# Editing a nanobody against a heavy metal transporter

The target is a heavy metal transporter from Betaproteobacteria, possibly a single domain of it.

Target sequence: MVTFEVKGMTCGHCAGLITKALKDLDSAAKVTIDIEQHLVSVVPIEATVEELQEAIVEAGYTQMPMV

Starting nanobody, numbered sequentially rather than by an antibody scheme: QVQLQESGGGLVMTGGSLRLSCAVSGRIPDNIVMAWFRQAPGKEREFVSGMFWDYGISYSADSVKDRFTISRDKTKNTVYLQMNSLKPEDTAVYYCAALDPTRIFEVDSPEGYDYWGQGTQVTVSS

Computed backbone of the complex, before any changes:
Amino acid sequence: MVTFEVKGMTCGHCAGLITKALKDLDSAAKVTIDIEQHLVSVVPIEATVEELQEAIVEAGYTQMPMV
Amino acid sequence: QVQLQESGGGLVMTGGSLRLSCAVSGRIPDNIVMAWFRQAPGKEREFVSGMFWDYGISYSADSVKDRFTISRDKTKNTVYLQMNSLKPEDTAVYYCAALDPTRIFEVDSPEGYDYWGQGTQVTVSS
Repeated sequence: MVTFEVKGMTCGHCAGLITKALKDLDSAAKVTIDIEQHLVSVVPIEATVEELQEAIVEAGYTQMPMV
Repeated sequence: QVQLQESGGGLVMTGGSLRLSCAVSGRIPDNIVMAWFRQAPGKEREFVSGMFWDYGISYSADSVKDRFTISRDKTKNTVYLQMNSLKPEDTAVYYCAALDPTRIFEVDSPEGYDYWGQGTQVTVSS
């Protein structure tokens, strides 16, 4: 499981774009959203962490991996 | 509270099409997420397709993404599921579901959805 902080994800629209980008990349991945804390957690099936990061950036958002 | 009512289920031949409707009523949150789930006999409820309502951003299970399309009509407060190229394995009770994303949620898990319709039966025959 990889968790990203996406400070730009402040509403359902942002969450929707990020969800679509991640599910388009890895349709079997488990995606969990916390809008209040600006967190996106992913359990990937096919994608690498780098591919997940790139998908979030391509959707128009900066992200910071959580330690 | 959000209330959901499905319609449009029925019997259809393999290769046919159906459109399900889900009427949404009550106090509808601005950021509501809508989804369709289905449950075949003896199986667990599985995710079909979901939508972030306000901007119509959708996502679908891999097994249906090229055959089923989720959509909505904001003036009628209605979510649709257009099902094409139907197969016998699509036979199930189809549920409309909703969540208010004010808490942590998994986007394709039934446990994340707070509001459910009664279900509508879809039967696909050979």

None of these binders has been made or tested, and all structures and binding effects are predictions.

## Design 1: R103->G

Binder R103, in CDR3, only grazes target I33. Per the model, R103->G probably boosts affinity, and this design becomes the template, the best so far and the base for further edits.

The glycine lies loosely along target I33 to E36. Binder F105 gains contact with target I35, while binder D108 replaces E106 against target K30 and hydrogen-bonds to the backbone of target V31. Removing a long side chain may let CDR3 settle better along the target's strand.

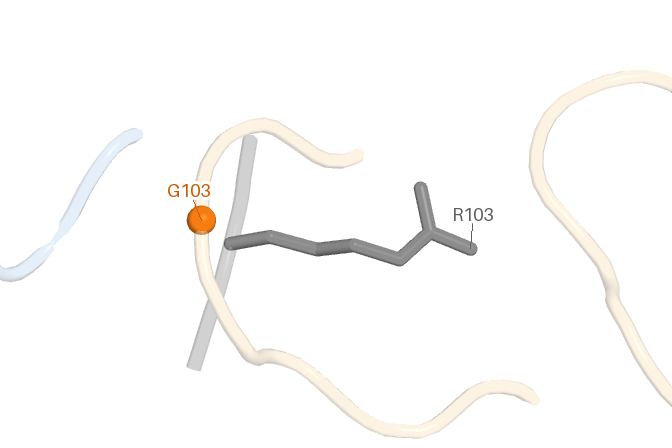
R103->G, with the old side chain in gray and the new in orange; target residues, blue in these close-ups, are too distant to appear here. In every panel, a dashed line is a polar contact in that particular model; some don't hold up in repeat predictions, and the text doesn't count them.

## Design 2: Y59->W

Binder Y59, in CDR2, rests on T19 and K23 of a target helix. Our calculations indicate that Y59->W disfavors complex formation, so the template keeps its tyrosine.

Tryptophan reaches the same residues, but binder Y55 loses target G12, and binder D108 gives up its new contacts with target K30 and V31. The larger ring may shift the binder slightly.

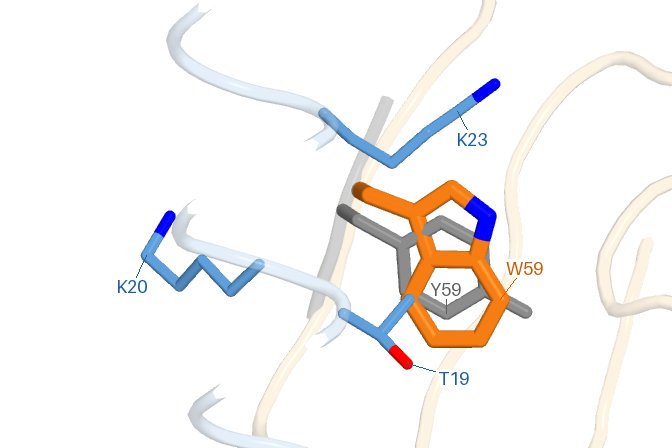
Y59->W beside target T19, K20 and K23.

## Design 3: Y55->L/F105->W/E106->L

Binder Y55 covers target G12 and H13, and binder E106 touches target T32. Binder F105 lies against target I33 and I35 and forms a backbone hydrogen bond with I33. The variant shows sharply reduced predicted binding and is dropped.

The model cannot place it reliably, so there are no new contacts to read. Tryptophan might crowd the strand pairing, but any of the three edits could be responsible.

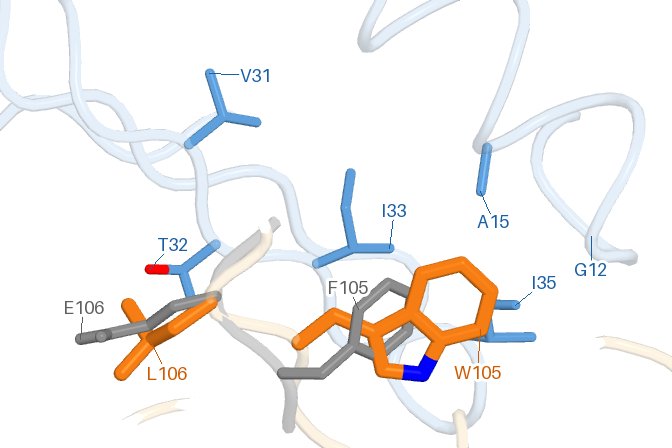
F105->W/E106->L with target G12, A15, V31, T32, I33 and I35.

## Design 4: I104->H/V107->E

Binder I104 leans on target D34. Binder V107 nestles against target T19 and V31, pairing its backbone with that of V31. Owing to these edits, the modelled complex weakens greatly, and neither is kept.

No trustworthy structure emerges. Burying a charge where valine meets helix and strand is a plausible cost, though the histidine's effect cannot be separated from it.

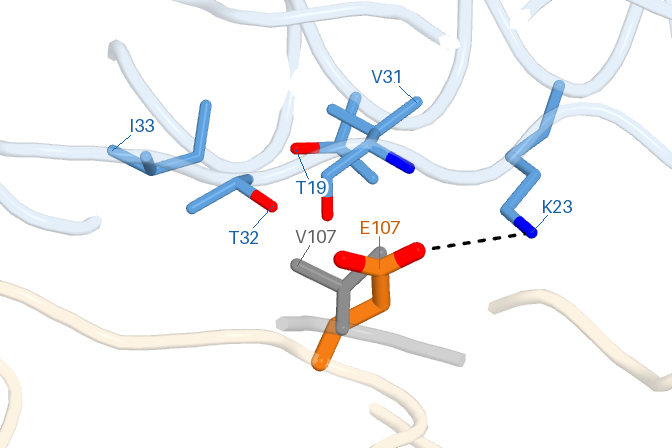
V107->E among target T19, K23, V31, T32 and I33.

## Design 5: I57->L

Binder I57 spans H13, G16, L17 and K20 on the target helix. Due to I57->L, the predicted interaction is undermined, and the template stands.

Leucine retains only target G16 and L17, and binder Y55 slips off target G12. The two side chains are equal in size, so shape is the likely explanation: isoleucine branches nearer the backbone and seems to fit this surface better.

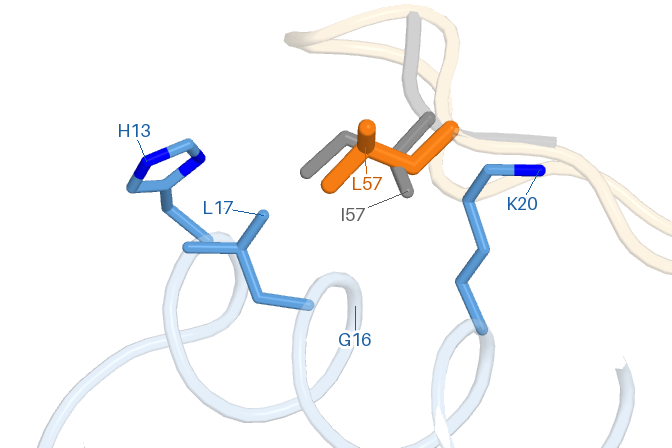
I57->L facing target H13, G16, L17 and K20.

## Design 6: G103->W

Binder G103 skims target I33, D34, I35 and E36. Carrying G103->W, the binder is predicted to interact far more weakly than the template, which retains glycine.

The model finds no dependable binding arrangement. Together with design 1, this suggests that position 103 has little room, or needs glycine's backbone flexibility.

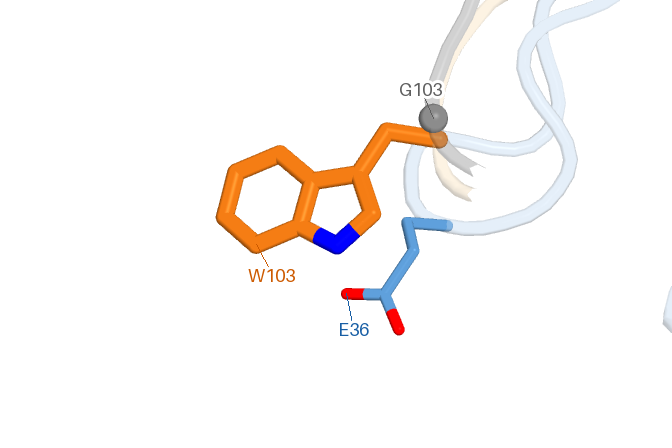
G103->W near target E36.

## Design 7: Y55->S/S109->Y

Binder Y55 lies over target G12 and H13, while binder S109 hydrogen-bonds to target K30. Per the model, this pair probably lowers affinity steeply, and it is discarded.

The binder's position becomes uncertain. As in design 3, position 55 loses its aromatic ring, which hints that the ring matters, but both designs also alter CDR3.

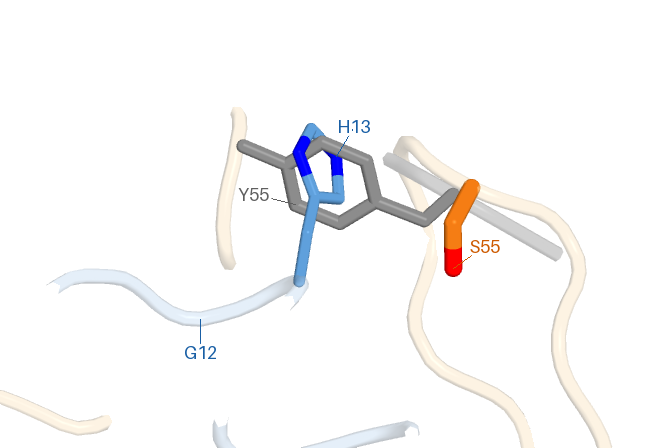
Y55->S beside target G12 and H13.

## Design 8: Y55->F/I104->S/Y113->F

Binder Y55 contacts target G12 and H13, binder I104 contacts target D34, and binder Y113 has no lasting target partner. Our calculations indicate that these edits favor complex formation, and all three enter the template.

Binder F55 still rests on target H13, S104 just brushes target T32 to D34, and F113 stays off the interface. Binder D108 exchanges its packing on target K30 and its hydrogen bond to V31 for a salt bridge with K30, while binder E106 leaves target T32. A small polar residue may suit the acidic D34 better than isoleucine does, but no single edit can take the credit.

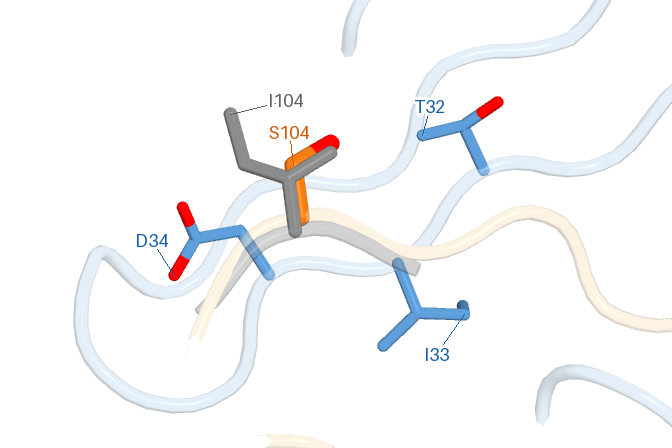
I104->S alongside target T32, I33 and D34.

## Design 9: F52->L/I57->L

Binder F52 lies across target A15, G16 and T19, and binder I57 covers target H13, G16, L17 and K20. The variant shows much poorer predicted binding and is set aside.

It yields no reliable complex. I57->L alone was less damaging on the earlier template, so losing F52 probably adds to the harm. Small helix residues such as alanine and glycine leave a flat surface that suits an aromatic ring.

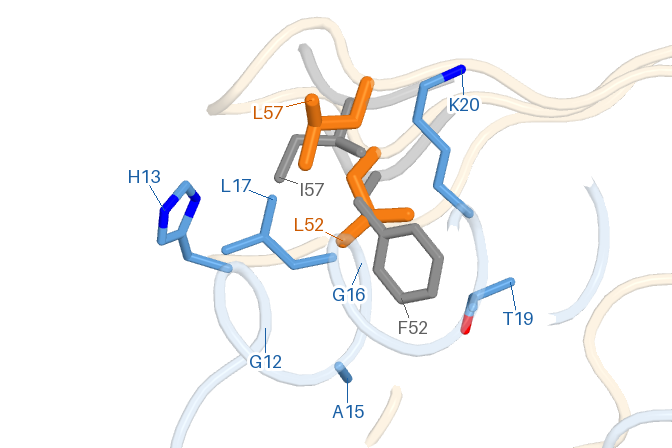
F52->L/I57->L against target G12, H13, A15, G16, L17, T19 and K20.

## Design 10: G103->E/S109->Q

Binder G103 lightly touches target I33 and D34, and binder S109 now has no consistent target contact. Owing to this pair, the predicted complex weakens, so the template is unchanged.

Binder E103 only grazes target I33. Binder Q109 reaches target K30, while binder D108 loses its salt bridge to that lysine. Glutamate may be unwelcome near the target's acidic D34 and E36, or glutamine may displace D108.

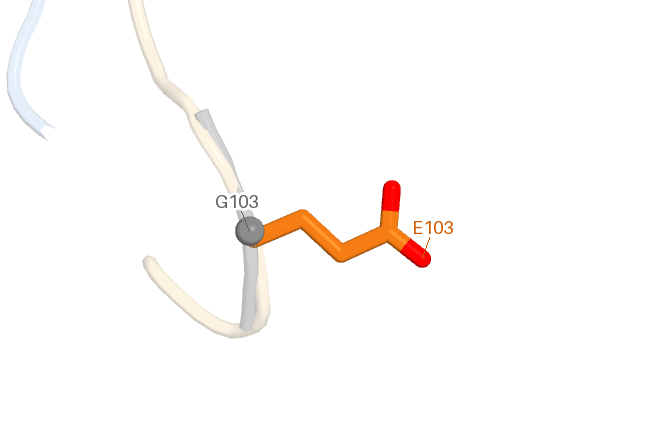
G103->E, with no target residue near enough to draw.

## Design 11: N31->G/Y59->F/T102->I

Binder N31, in CDR1, touches target G12. Binder Y59 sits on target T19 and K23, and binder T102 brushes target E36. Due to these edits, the modelled interaction is undermined, and none is adopted.

Binder F59 preserves the tyrosine's contacts, but G31 and I102 have no stable target partners. Those lost edge contacts or the missing tyrosine hydroxyl could matter; this design cannot tell them apart.

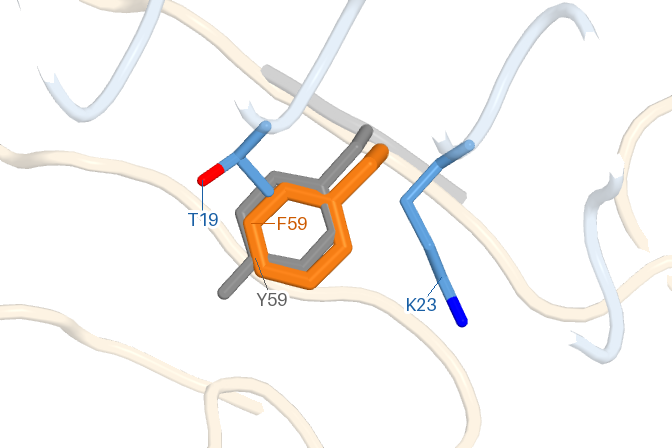
Y59->F over target T19 and K23.

## Design 12: N31->D

Binder N31 meets target G12 at the start of the helix. Carrying N31->D, the binder forms a predicted interaction that roughly matches the template's, and the edit is not taken up.

Aspartate makes no persistent target contact. The G12 contact therefore seems to contribute little, and its loss is unlikely to explain design 11 alone.

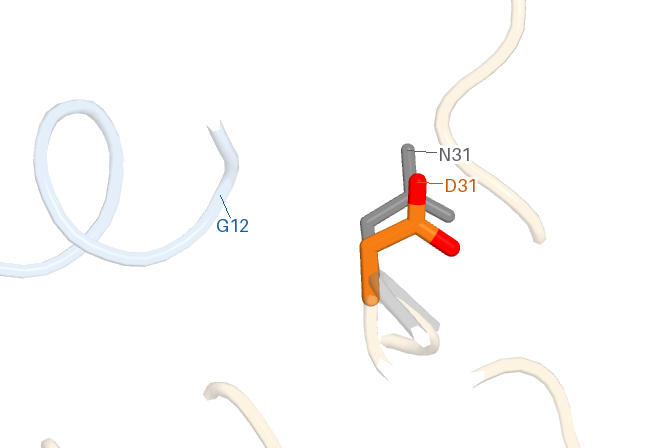
N31->D near target G12.

## Design 13: I28->L/G112->S

Neither binder I28, in CDR1, nor binder G112, in CDR3, contacts the target consistently. Per the model, the pair probably boosts affinity, and both edits join the template.

The new residues also stay off the target. Binder F52 extends onto target G12, while binder F105 loses target I35 and binder D108 loses its bridge to target K30. These contacts do not explain the gain; an indirect effect on loop shape is possible.

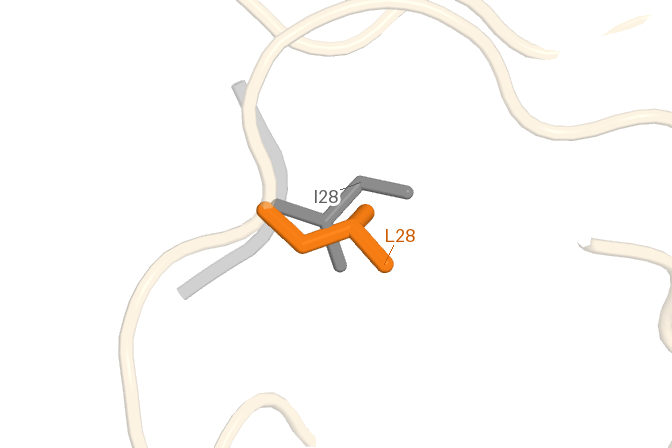
I28->L, with no target residue close enough to show.

## Design 14: S58->T

Binder S58, in CDR2, makes only glancing contact with target K20. Our calculations indicate that S58->T is about neutral toward complex formation, so serine stays.

Threonine touches target K20 just as lightly. Its extra methyl group apparently finds nothing to fill or disturb.

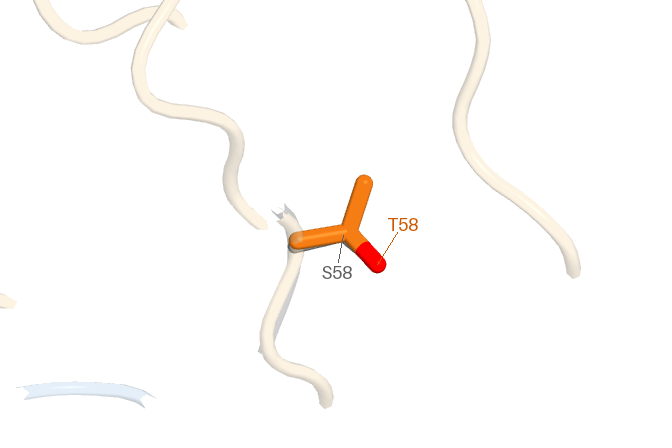
S58->T, with no target residue within drawing range.

## Design 15: D30->S/D54->G/Y59->W

Binder D30 and D54 have no regular target contacts, while binder Y59 rests on target T19 and K23. The variant shows greatly reduced predicted binding and is not carried forward.

Binder W59 keeps both partners, and S30 and G54 make none. Binder F55 gains target G12, but binder N31 loses it and binder F52 loses target T19. The drop exceeds that in design 2, so one or both aspartates may help shape their loops.

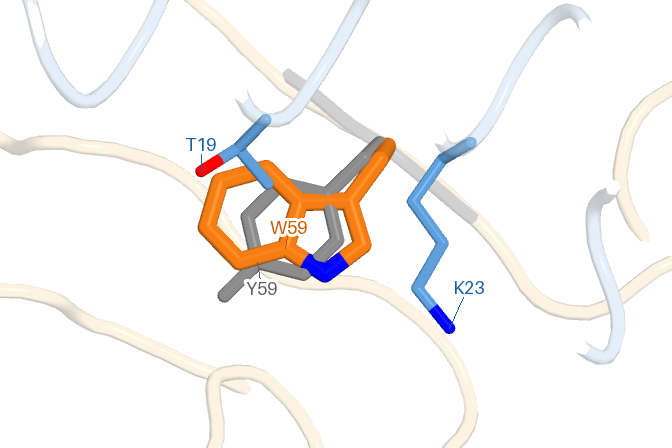
Y59->W against target T19 and K23.

## Design 16: F52->Y/E106->K/D108->E

Binder F52 covers target G12, A15, G16 and T19. Binder E106 now forms a salt bridge with target K30, and binder D108 forms one with target K23. Owing to these edits, the computed complex weakens, and the template remains.

Binder Y52 hydrogen-bonds to target T19 but leaves G12. Binder E108 keeps the K23 bridge and touches target K30, while binder K106 moves to target T32. Replacing a salt bridge with a like charge is a likely cost, although that edit is not isolated.

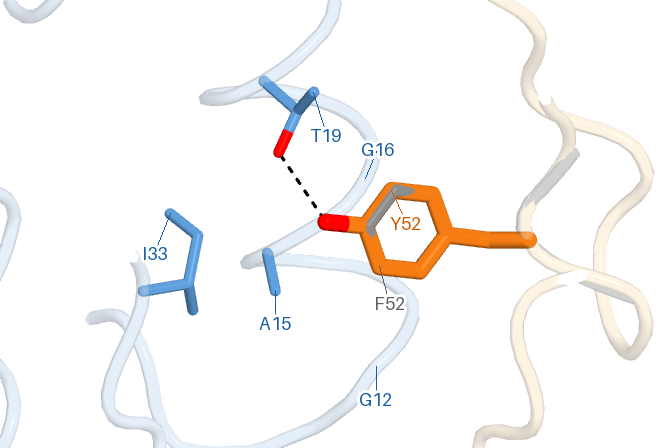
F52->Y with target G12, A15, G16, T19 and I33.

## Design 17: Y59->W

In the present template, binder Y59 still lies on target T19 and K23. Due to Y59->W, the predicted interaction is undermined, and tyrosine is retained.

Tryptophan holds the same partners, but binder F52 loses target T19, as in design 15. The two rings may compete for space around that threonine.

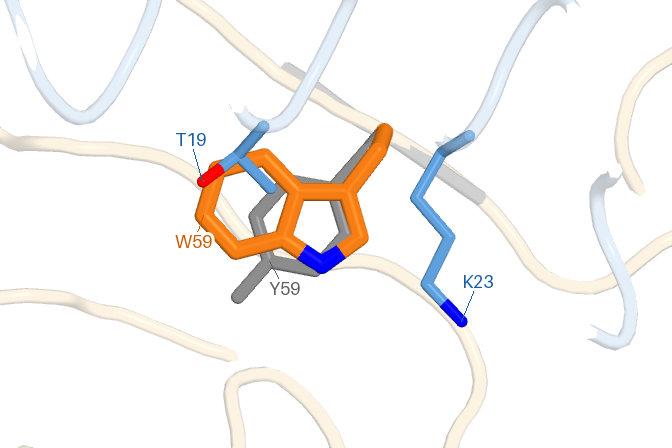
Y59->W next to target T19 and K23.

## Design 18: N31->D/S58->T/Y59->W

Binder N31 now both touches target G12 and hydrogen-bonds to its backbone. Binder S58 grazes target K20, and binder Y59 contacts target T19 and K23. Carrying these edits, the binder is predicted to interact about as strongly as the template, which stays in place.

Binder D31 only skims target G12, while T58 and W59 keep the old contacts. Binder F52 loses target G12 but holds T19. Tryptophan's cost thus seems to depend on its surroundings, and a neighboring threonine may help accommodate it.

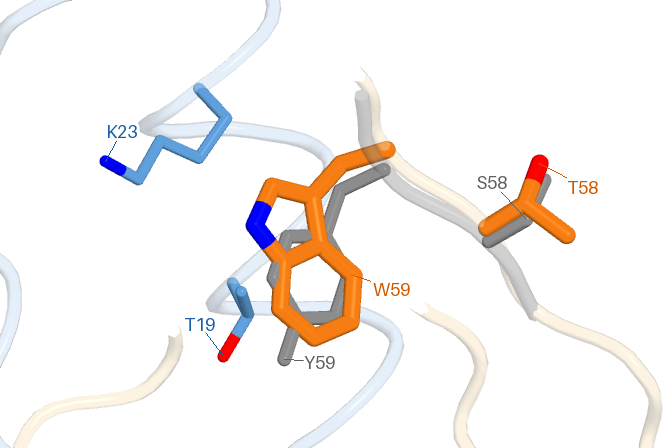
S58->T/Y59->W near target T19 and K23.

## The resulting binder

The best overall is design 13, carrying I28->L/Y55->F/R103->G/I104->S/G112->S/Y113->F. It is predicted to bind far better than the starting nanobody, with a confidently modelled interface.

Its sequence: QVQLQESGGGLVMTGGSLRLSCAVSGRLPDNIVMAWFRQAPGKEREFVSGMFWDFGISYSADSVKDRFTISRDKTKNTVYLQMNSLKPEDTAVYYCAALDPTGSFEVDSPESFDYWGQGTQVTVSS

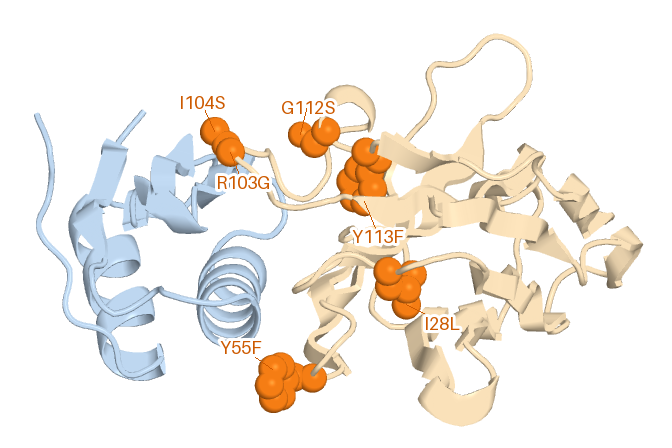
The whole final complex, with the target pale blue, the binder pale orange and side chains that differ from the start as orange spheres.

## What this target wants from a binder

On the target helix, the predictions favor hydrophobic and aromatic side chains from CDR2. Binder F52 covers target G12, A15, G16 and T19, and binder F55 rests on target H13. Binder I57 fits target G16, L17 and K20, while binder Y59 lies over target T19 and K23.

On the target strand, they favor backbone pairing from CDR3, with binder F105 against target I33 and a small hydrophobic V107 against target V31 and T19. Acidic binder residues at 106 and 108 meet target K30 and K23. Glycine is preferred at binder 103, and serine is accommodated at 104. At the rim, binder N31 and framework D62 hydrogen-bond to target G12 and S27, though N31 appears replaceable by aspartate.

The predictions argue against bulk at binder 103, leucine at 57 and, in most settings, tryptophan at 59. Less certainly, because these edits came in groups, they discourage removing the rings at 52 and 55, adding charge at 107 and reversing it at 106. They also favor attention to loop residues away from the target, since edits there can move predicted binding in either direction.